Side-chain swaps in a nanobody against a methionine sulfoxide reductase

The target is peptide-methionine (S)-S-oxide reductase from a Chthoniobacterales bacterium. Its sequence, which may cover just one domain, is: MKIPFLLMTALLGQATGLAAQEASAPRKVATKRVAFAQSCFWTGEMKLGQIEGVMRTEAGFFKGREVTLVEYAPEQVSLEDLARRASQAGVADRIHLDAETQPPPAGVSNGAPLDKSYRPAPSDDQKKQIEGTPFSRLRLTPEQATKVNAFAREDPVKALQWLTPAQREQIKVGR

The binder is a nanobody (VHH) with this starting sequence: QVQLVESGGGLVQPGRSLRLSCAASGYTVDDWAIAWYRQAPGKQRELVASIITPDFIYYADSVKGRFTISRDNGKNTVYLQMNSLKPEDTAVYYCNVLAGLYWGQGTQVTVSS

Predicted structure:
């Protein structure tokens, strides 16, 4: 997908029928995908979500294993550092790369490339650490859900820091 | 405008207790997140205890069963009761409110024979 690299100021008095919004939309951080196989993808989502530069996690199944699918920002964490930290956290029995053009990182067993046989786990197996916490009642973006799930049980103050002021107020008053 | 002042630190022998206090001004302590952090020399600051809601309270594994976080809204004060102190509890203790937005200057706790 080609996204024009434009910074645009909204034109005053312009009709809104043609959204120059395609030029005014904030640029999204570039990301890549990788999956890690581990014994428990609930732990996979939690531990991998704690890594700075991991933007989204998803629990799933691939090649007969529980895997955590990771969307990460290569400008914030390299594949090598991601794999090293995943291995140190015990959630990288195997790595499944999204594209064959990337060299496989050292220190993790390389598996089959990701393909269309990957299946997401059911919704009740996603973001498992949020269950039973005050965060469970919030409407979260995918990145918020990833980070709140990662920290809700191990550093809940850090989980709060991913929320908007309105969401933090909702937890305070709505319990 | 929001100011937090920790007190109650000191030098104590192992097995003794201390109660840390964090007096707040410029806001009212209520049901929003309150926390105590500590930083030992050469270590990174770590979360010790927090109240996220009255029924969701966190303690680090190293202090569970020994430390109790609480608040007194009438005195606008946050507390950390520290029982059965160990040398490993030696650190500067910081209170924190508004999900890490406001910090006190810290109070030293030293547990030594």
């Amino acid at each position: 997908m080609k996204i024009p690299f434009l910074l645009m100021t909204a034109l005053l008095g312009q009709a809104t029928g043609l959204a120059a919004q395609e030029a005014s939309a904030p640029r999204k951080v570039a990301t890549k995908r990788v999956a890690f196989a581990q014994s428990c993808f609930w732990t996979g989502e939690m531990k991998l979500g704690q890594i700075e530069g991991v933007m989204r996690t998803e629990a799933g199944f691939f090649k007969g294993r529980e895997v955590t699918l990771v969307e990460y920002a290569p400008e914030q964490v390299s594949l090598e550092d991601l794999a090293r930290r995943a291995s140190q956290a015990g959630v990288a029995d195997r790595i499944h790369l999204d594209a064959e053009t990337q060299p496989p990182p050292a220190g993790v067993s390389n598996g089959a490339p990701l393909d269309k046989s990957y299946r997401p786990a059911p919704s009740d197996d996603q973001k498992k650490q949020i269950e039973g916490t005050p965060f469970s009642r919030l409407r979260l973006t995918p990145e918020q859900a990833t980070k709140v799930n990662a920290f809700a049980r191990e550093d809940p103050v850090k989980a709060l820091q991913w929320l908007t002021p309105a969401q933090r107020e909702q937890i305070k008053v709505g319990r | 405008q929001v100011q937090l002042v920790e007190s109650g630190g000191g030098l104590v022998q192992p097995g003794r207790s201390l109660r840390l206090s964090c007096a707040a001004s410029g806001y009212t302590v209520d049901d929003w997140a309150i926390a105590w952090y500590r930083q030992a020399p050469g270590k990174q600051r770590e979360l010790v205890a927090s109240i996220i809601t009255p029924d969701f309270i966190y303690y680090a594994d190293s202090v569970k069963g020994r430390f109790t976080i609480s608040r007194d809204n009438g005195k606008n004060t946050v507390y950390l009761q520290m029982n059965s102190l160990k040398p490993e509890d030696t650190a500067v203790y910081y209170c924190n409110v508004l999900a890490g937005l406001y910090w006190g200057q810290g109070t030293q706790v030293t547990v030594s024979s």

The site is mostly helical. It includes target residues T133 to F135, most of the stretch from A152 to Q161, and R168, I171 and K172. Both chains are numbered sequentially, with no antibody numbering scheme. All structures and binding effects described here are computed predictions, and none has been measured.

In the starting model, the binder's framework residue Y37 rests on target V157, and L47 on D155, P156 and V157. In the binder's CDR2 loop, I52 meets target P156 and L160, T53 meets P134, F56 covers T133 and P134, Y58 lies against E154 and P156, and D55 forms a salt bridge with R175. In CDR3, A99 reaches target L160 and Q161. Each mutant is made from the best design so far, and every swap is in the binder.

1. Binding is evaluated for G100L in CDR3, which is predicted to hurt it. The glycine only grazes target V157 and Q161, and the leucine finds no lasting contact. Next door, binder A99 loses its backbone hydrogen bond to target Q161. Glycine allows backbone shapes that leucine disfavors, so it may help the loop present that bond. The starting design is kept.

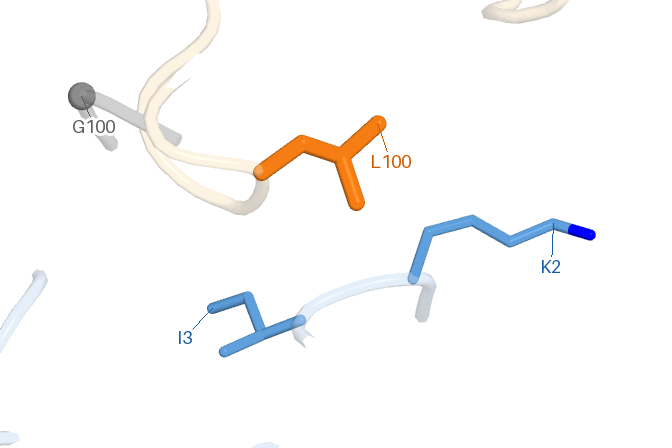
The G100L swap with the old binder laid onto the new pose, showing the old residue in gray, the new one in orange, and target K2 and I3 in blue. Dashes in these pictures mark polar contacts in a single prediction; the text follows the consensus of the predictions, so the two can differ.

2. Of the starting design and the mutant carrying Y58H and G100L, the better predicted binder is the starting design. In CDR2, histidine keeps the tyrosine's contacts with target E154 and P156, including a hydrogen bond to the E154 backbone. Binder L100 again has no steady partner, and the bond from A99 to target Q161 again disappears. New contacts from binder L98 to target V157 and L160 apparently do not compensate. Neither swap is kept.

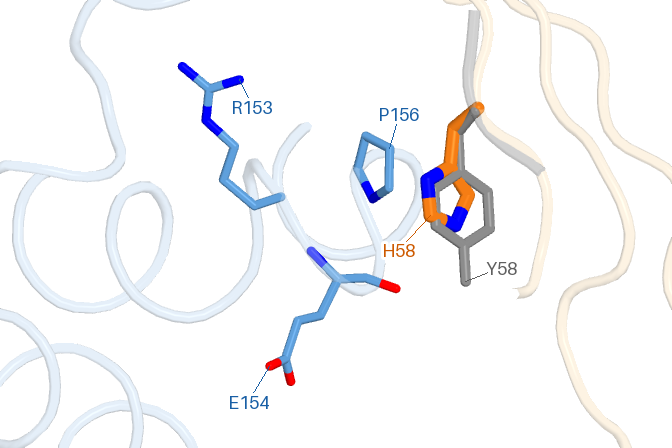
The Y58H swap beside target R153, E154 and P156.

3. Y58H alone has essentially no effect on predicted binding. The smaller ring still lies against target E154 and P156, while its hydrogen bond moves to the backbone of R153. Both side chains offer a flat ring with a polar group, which may make the exchange an even one. This points to G100L as the likely liability in the previous mutant. The starting design stays.

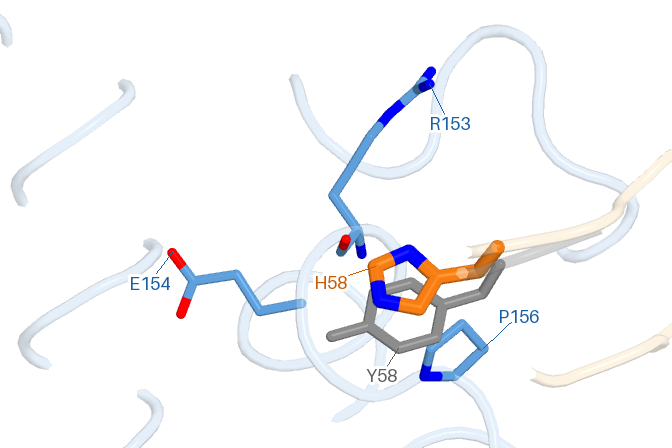
The Y58H swap with target R153, E154 and P156.

4. Binding is evaluated for Y58H with A99V, a pair that neither helps nor hurts in the prediction. H58 again bonds to the target R153 backbone. In CDR3, valine reaches more surface than alanine, touching target L160, Q161 and R168, but the backbone hydrogen bond to Q161 is absent, and binder L47 loses touch with target V157. The gains and losses may cancel, and the starting design remains the best so far.

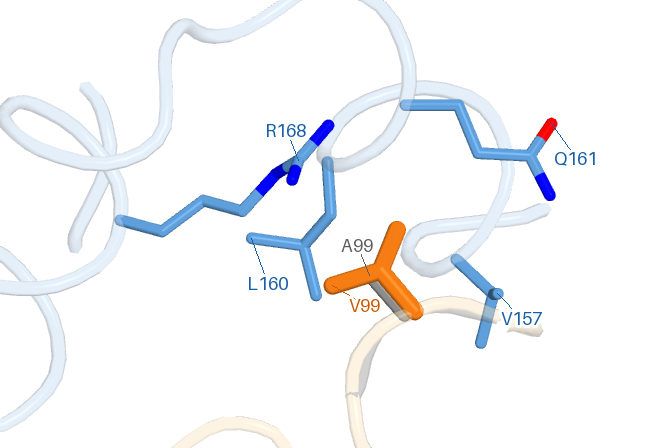
The A99V swap among target V157, L160, Q161 and R168.

5. Between the starting design and the mutant with V29I and A99V, the better predicted binder is the mutant. This time V99 sits against target L160 and Q161 while preserving the backbone hydrogen bond to Q161. Binder position 29, in CDR1, has no stable target contact before or after, but nearby W32 gains one with target L160. Isoleucine might act indirectly by adjusting its loop, although this mutant cannot separate the two swaps. Both are carried forward in the new best design so far.

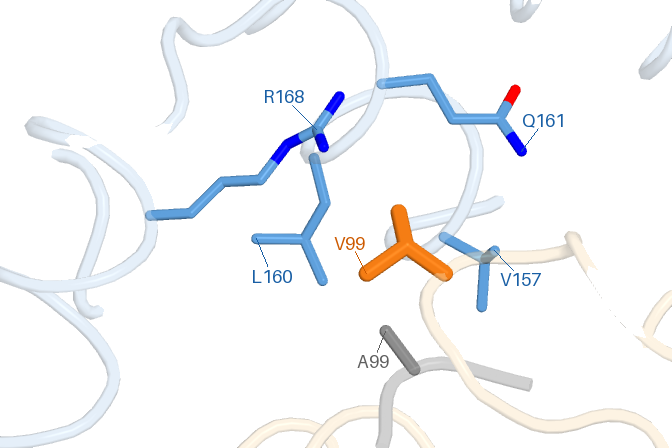
The A99V swap with target V157, L160, Q161 and R168.

6. F56L with Y58F greatly weakens predicted binding. In CDR2, leucine retains target P134 but gives up T133. Phenylalanine at 58 lacks the tyrosine hydroxyl, and it loses both the hydrogen bond and the packing with target E154, keeping only P156. Each swap looks conservative, yet each trims the interface, and either could account for the loss. Both are discarded.

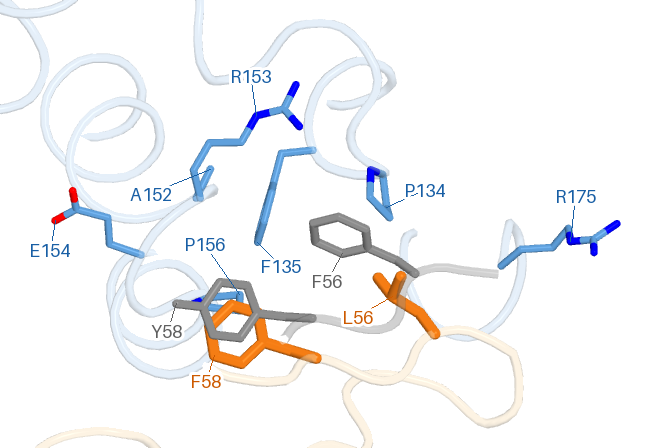
The Y58F and F56L swaps with target P134, F135, A152, R153, E154, P156 and R175.

7. Binding is evaluated for F56Q with V99G, which together are predicted to hurt it badly. The mutant cannot be placed reliably on the target, so its contacts are unknown. Previously, F56 covered target T133 and P134, and V99 met L160 and Q161. A flexible polar amide and a residue with no side chain plausibly remove nonpolar packing from two loops at once. The best design so far is unchanged.

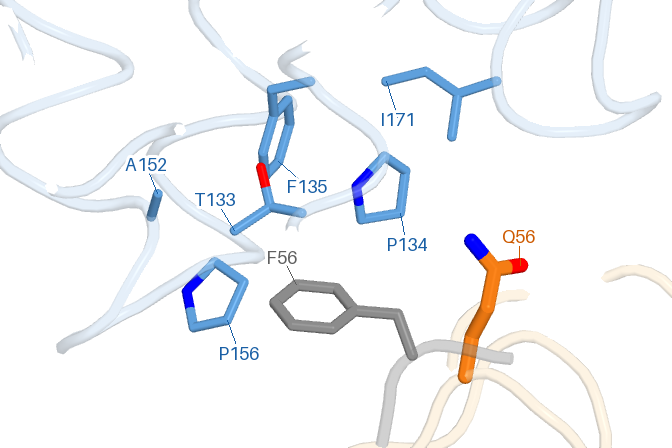
The F56Q swap, with the mutant laid onto the earlier design's pose, near target T133, P134, F135, A152, P156 and I171.

8. Of the best design so far and the mutant with I52A and G100L, the former is the better predicted binder by a wide margin. No trustworthy pose emerges for the mutant. Alanine is probably too short to span target P156 and L160 as I52 does. However, G100L is already unfavorable alone in the starting design, so the loss cannot be assigned to I52A. Neither swap is retained.

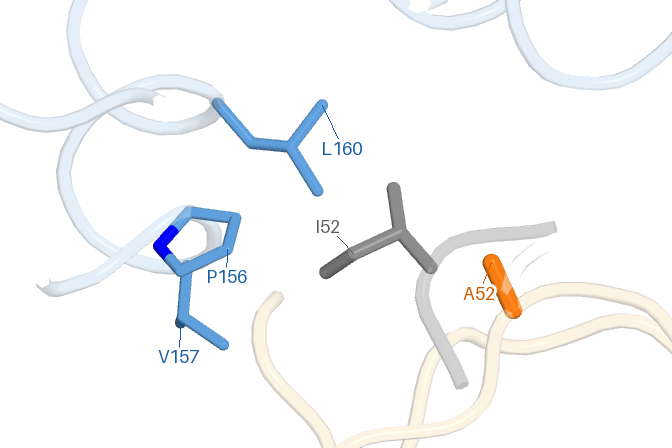
The I52A swap, with the mutant laid onto the earlier design's pose, near target P156, V157 and L160.

9. T53F with F56Y sharply weakens modelled binding. In the best design so far, T53 of CDR2 touches target I171, whereas phenylalanine also reaches P134, L160 and K172. Tyrosine at 56 keeps target T133 and P134, adds P156, and forms a hydrogen bond to the A152 backbone. These richer contacts do not explain the result, a reminder that touching more of the target need not mean fitting it better. The pair is dropped.

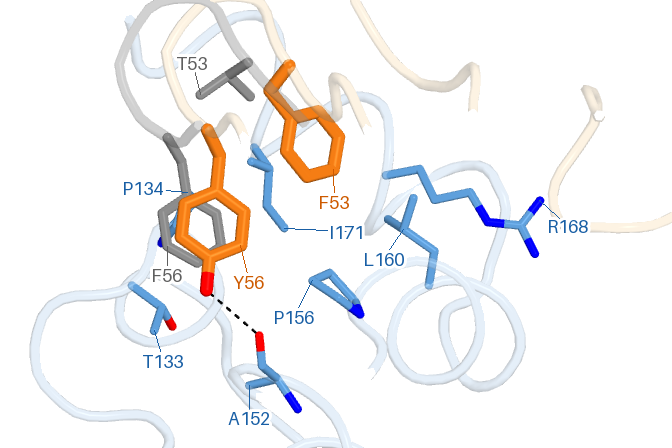
The F56Y and T53F swaps with target T133, P134, A152, P156, L160, R168 and I171.

10. Binding is evaluated for W32K with P54G, and the computed effect is a large loss. The broad ring of W32 in CDR1 lies across target L160, R168, I171 and K172. Lysine trades this for a salt bridge with target E169, while coming close to the like charge of K172, and the pose shifts. Binder position 54 makes no steady contact in either form, though glycine could loosen CDR2. Losing the ring is a plausible cause, but it is not isolated here. Neither swap is kept.

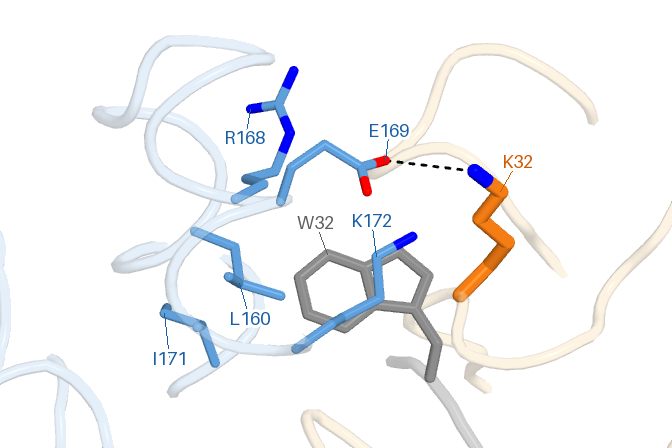
The W32K swap with target L160, R168, E169, I171 and K172.

11. Between the best design so far and the mutant with S50R and Y58D, the prediction strongly favors the former. The mutant has no dependable placement. S50 only brushes target P156, and there may be little room there for arginine. Aspartate at 58 removes the ring that lies on target E154 and P156, and would bring negative charge near E154 and D155. Either CDR2 swap could be disruptive, and both are set aside.

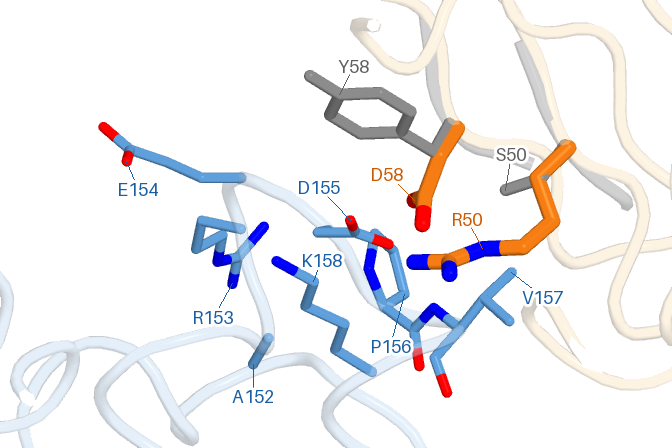
The Y58D and S50R swaps, with the mutant laid onto the earlier design's pose, beside target A152 through K158.

12. I52R alone greatly weakens predicted binding. The isoleucine sits against target P156 and L160, and with arginine in its place the model finds no convincing pose. A long, charged side chain is costly to bury against nonpolar groups, so this patch probably needs a compact hydrophobic partner. I52 stays.

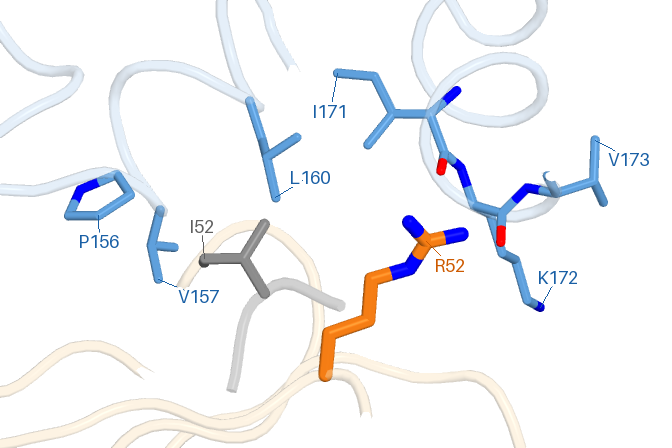
The I52R swap, with the mutant laid onto the earlier design's pose, near target P156, V157, L160, I171, K172 and V173.

13. Binding is evaluated for L101M in CDR3, which is expected to hurt it. Neither side chain holds a contact with the target, yet binder W32 loses its hold on target L160 and R168. The effect seems indirect, perhaps through the way the loops support one another, but the contacts do not reveal the route. L101 is retained.

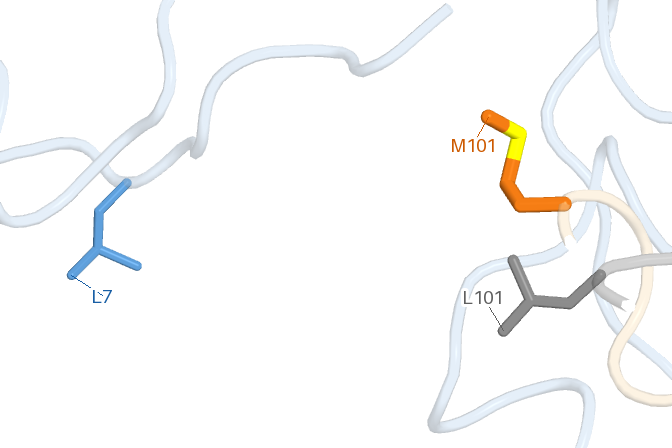
The L101M swap with target L7.

14. Of the best design so far and its T53Y mutant, the better predicted binder is by far the existing design. Threonine touches target I171, whereas tyrosine meets R175 in a shifted pose. Binder F56 gains target A152, but V99 loses its backbone hydrogen bond to Q161. Together with the earlier mutant containing T53F, this suggests that a large aromatic ring at 53 disturbs the fit. T53 stays.

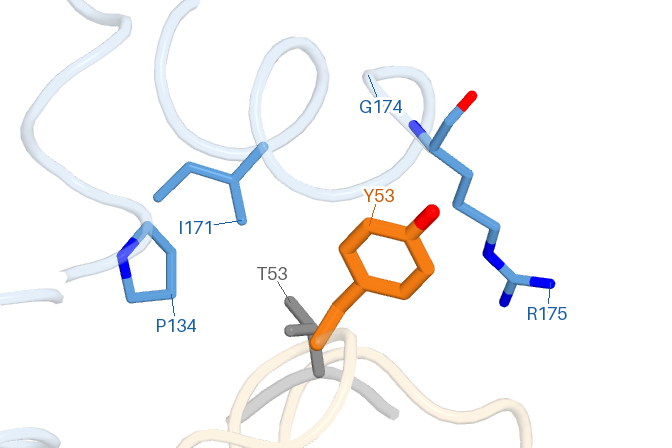
The T53Y swap with target P134, I171, G174 and R175.

15. Y58H, now made alongside the retained I29 and V99, improves predicted binding. Histidine keeps target E154 and P156 and moves its hydrogen bond from the E154 backbone to that of R153. Unlike in the earlier histidine mutants, it also lies against R153, and binder Y37 gains a contact with target D155. This closer fit may explain why a swap that is neutral in the starting design helps here. Y58H is carried forward.

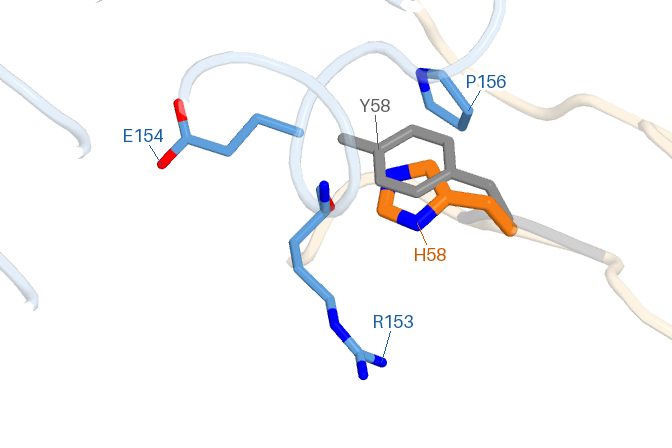
The Y58H swap with the old binder laid onto the new pose, beside target R153, E154 and P156.

16. Binding is evaluated for G100L in this updated design, and the swap is predicted to hurt it severely. Leucine again gives up the glycine's light touch on target V157 and Q161 without finding a partner. The pose shifts, and binder W32 comes away from target L160, R168 and I171. Binder T53 gains target P134 and L98 gains L160, apparently to little benefit. As before, a change in loop shape is a likely cause, and G100 is kept.

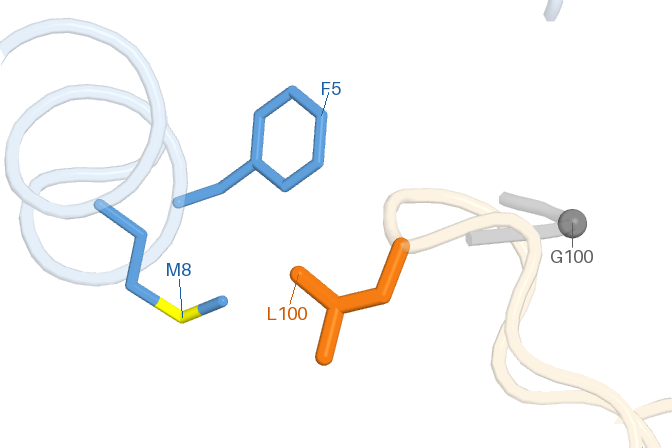
The G100L swap with the old binder laid onto the new pose, shown with target F5 and M8.

The best design overall is mutant 15, which carries V29I, Y58H and A99V. It is predicted to bind better than the starting design, with moderate confidence in its modelled interface. Its sequence is: QVQLVESGGGLVQPGRSLRLSCAASGYTIDDWAIAWYRQAPGKQRELVASIITPDFIHYADSVKGRFTISRDNGKNTVYLQMNSLKPEDTAVYYCNVLVGLYWGQGTQVTVSS

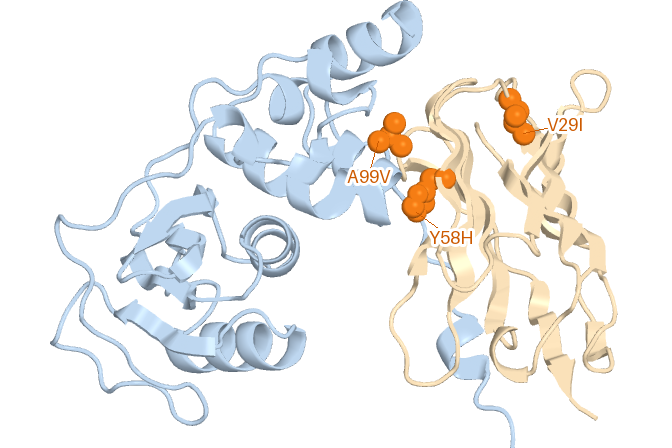
The whole final complex, with the target in pale blue, the binder in pale orange, and the side chains changed by V29I, Y58H and A99V as orange spheres.

For this target, the predictions favor a binder that covers the nonpolar patch at P156, V157 and L160 with aliphatic side chains. Binder I52 is central, with L47 and V99 on its flanks. Aromatic rings extend the cover, with F56 over target T133, P134 and P156, and W32 across L160, R168, I171 and K172. Around these lie polar links, from binder D30 to target K172, from Y37 to D155, and from the V99 backbone to Q161, although D30, Y37 and L47 are never swapped. At binder position 58, the favored side chain is a ring that can hydrogen bond to the target backbone, with histidine ahead of tyrosine once I29 and V99 are present.

Binder residues with little or no direct contact also appear to matter. The predictions favor keeping G100 and L101, and probably I29, the only difference between the final design and the neutral mutant 4. Single swaps argue against arginine at 52, tyrosine at 53, leucine at 100 and methionine at 101. With less certainty, the paired swaps argue against removing the rings at 32, 56 and 58, shrinking 52 or 99, or placing charge at 50 or 58.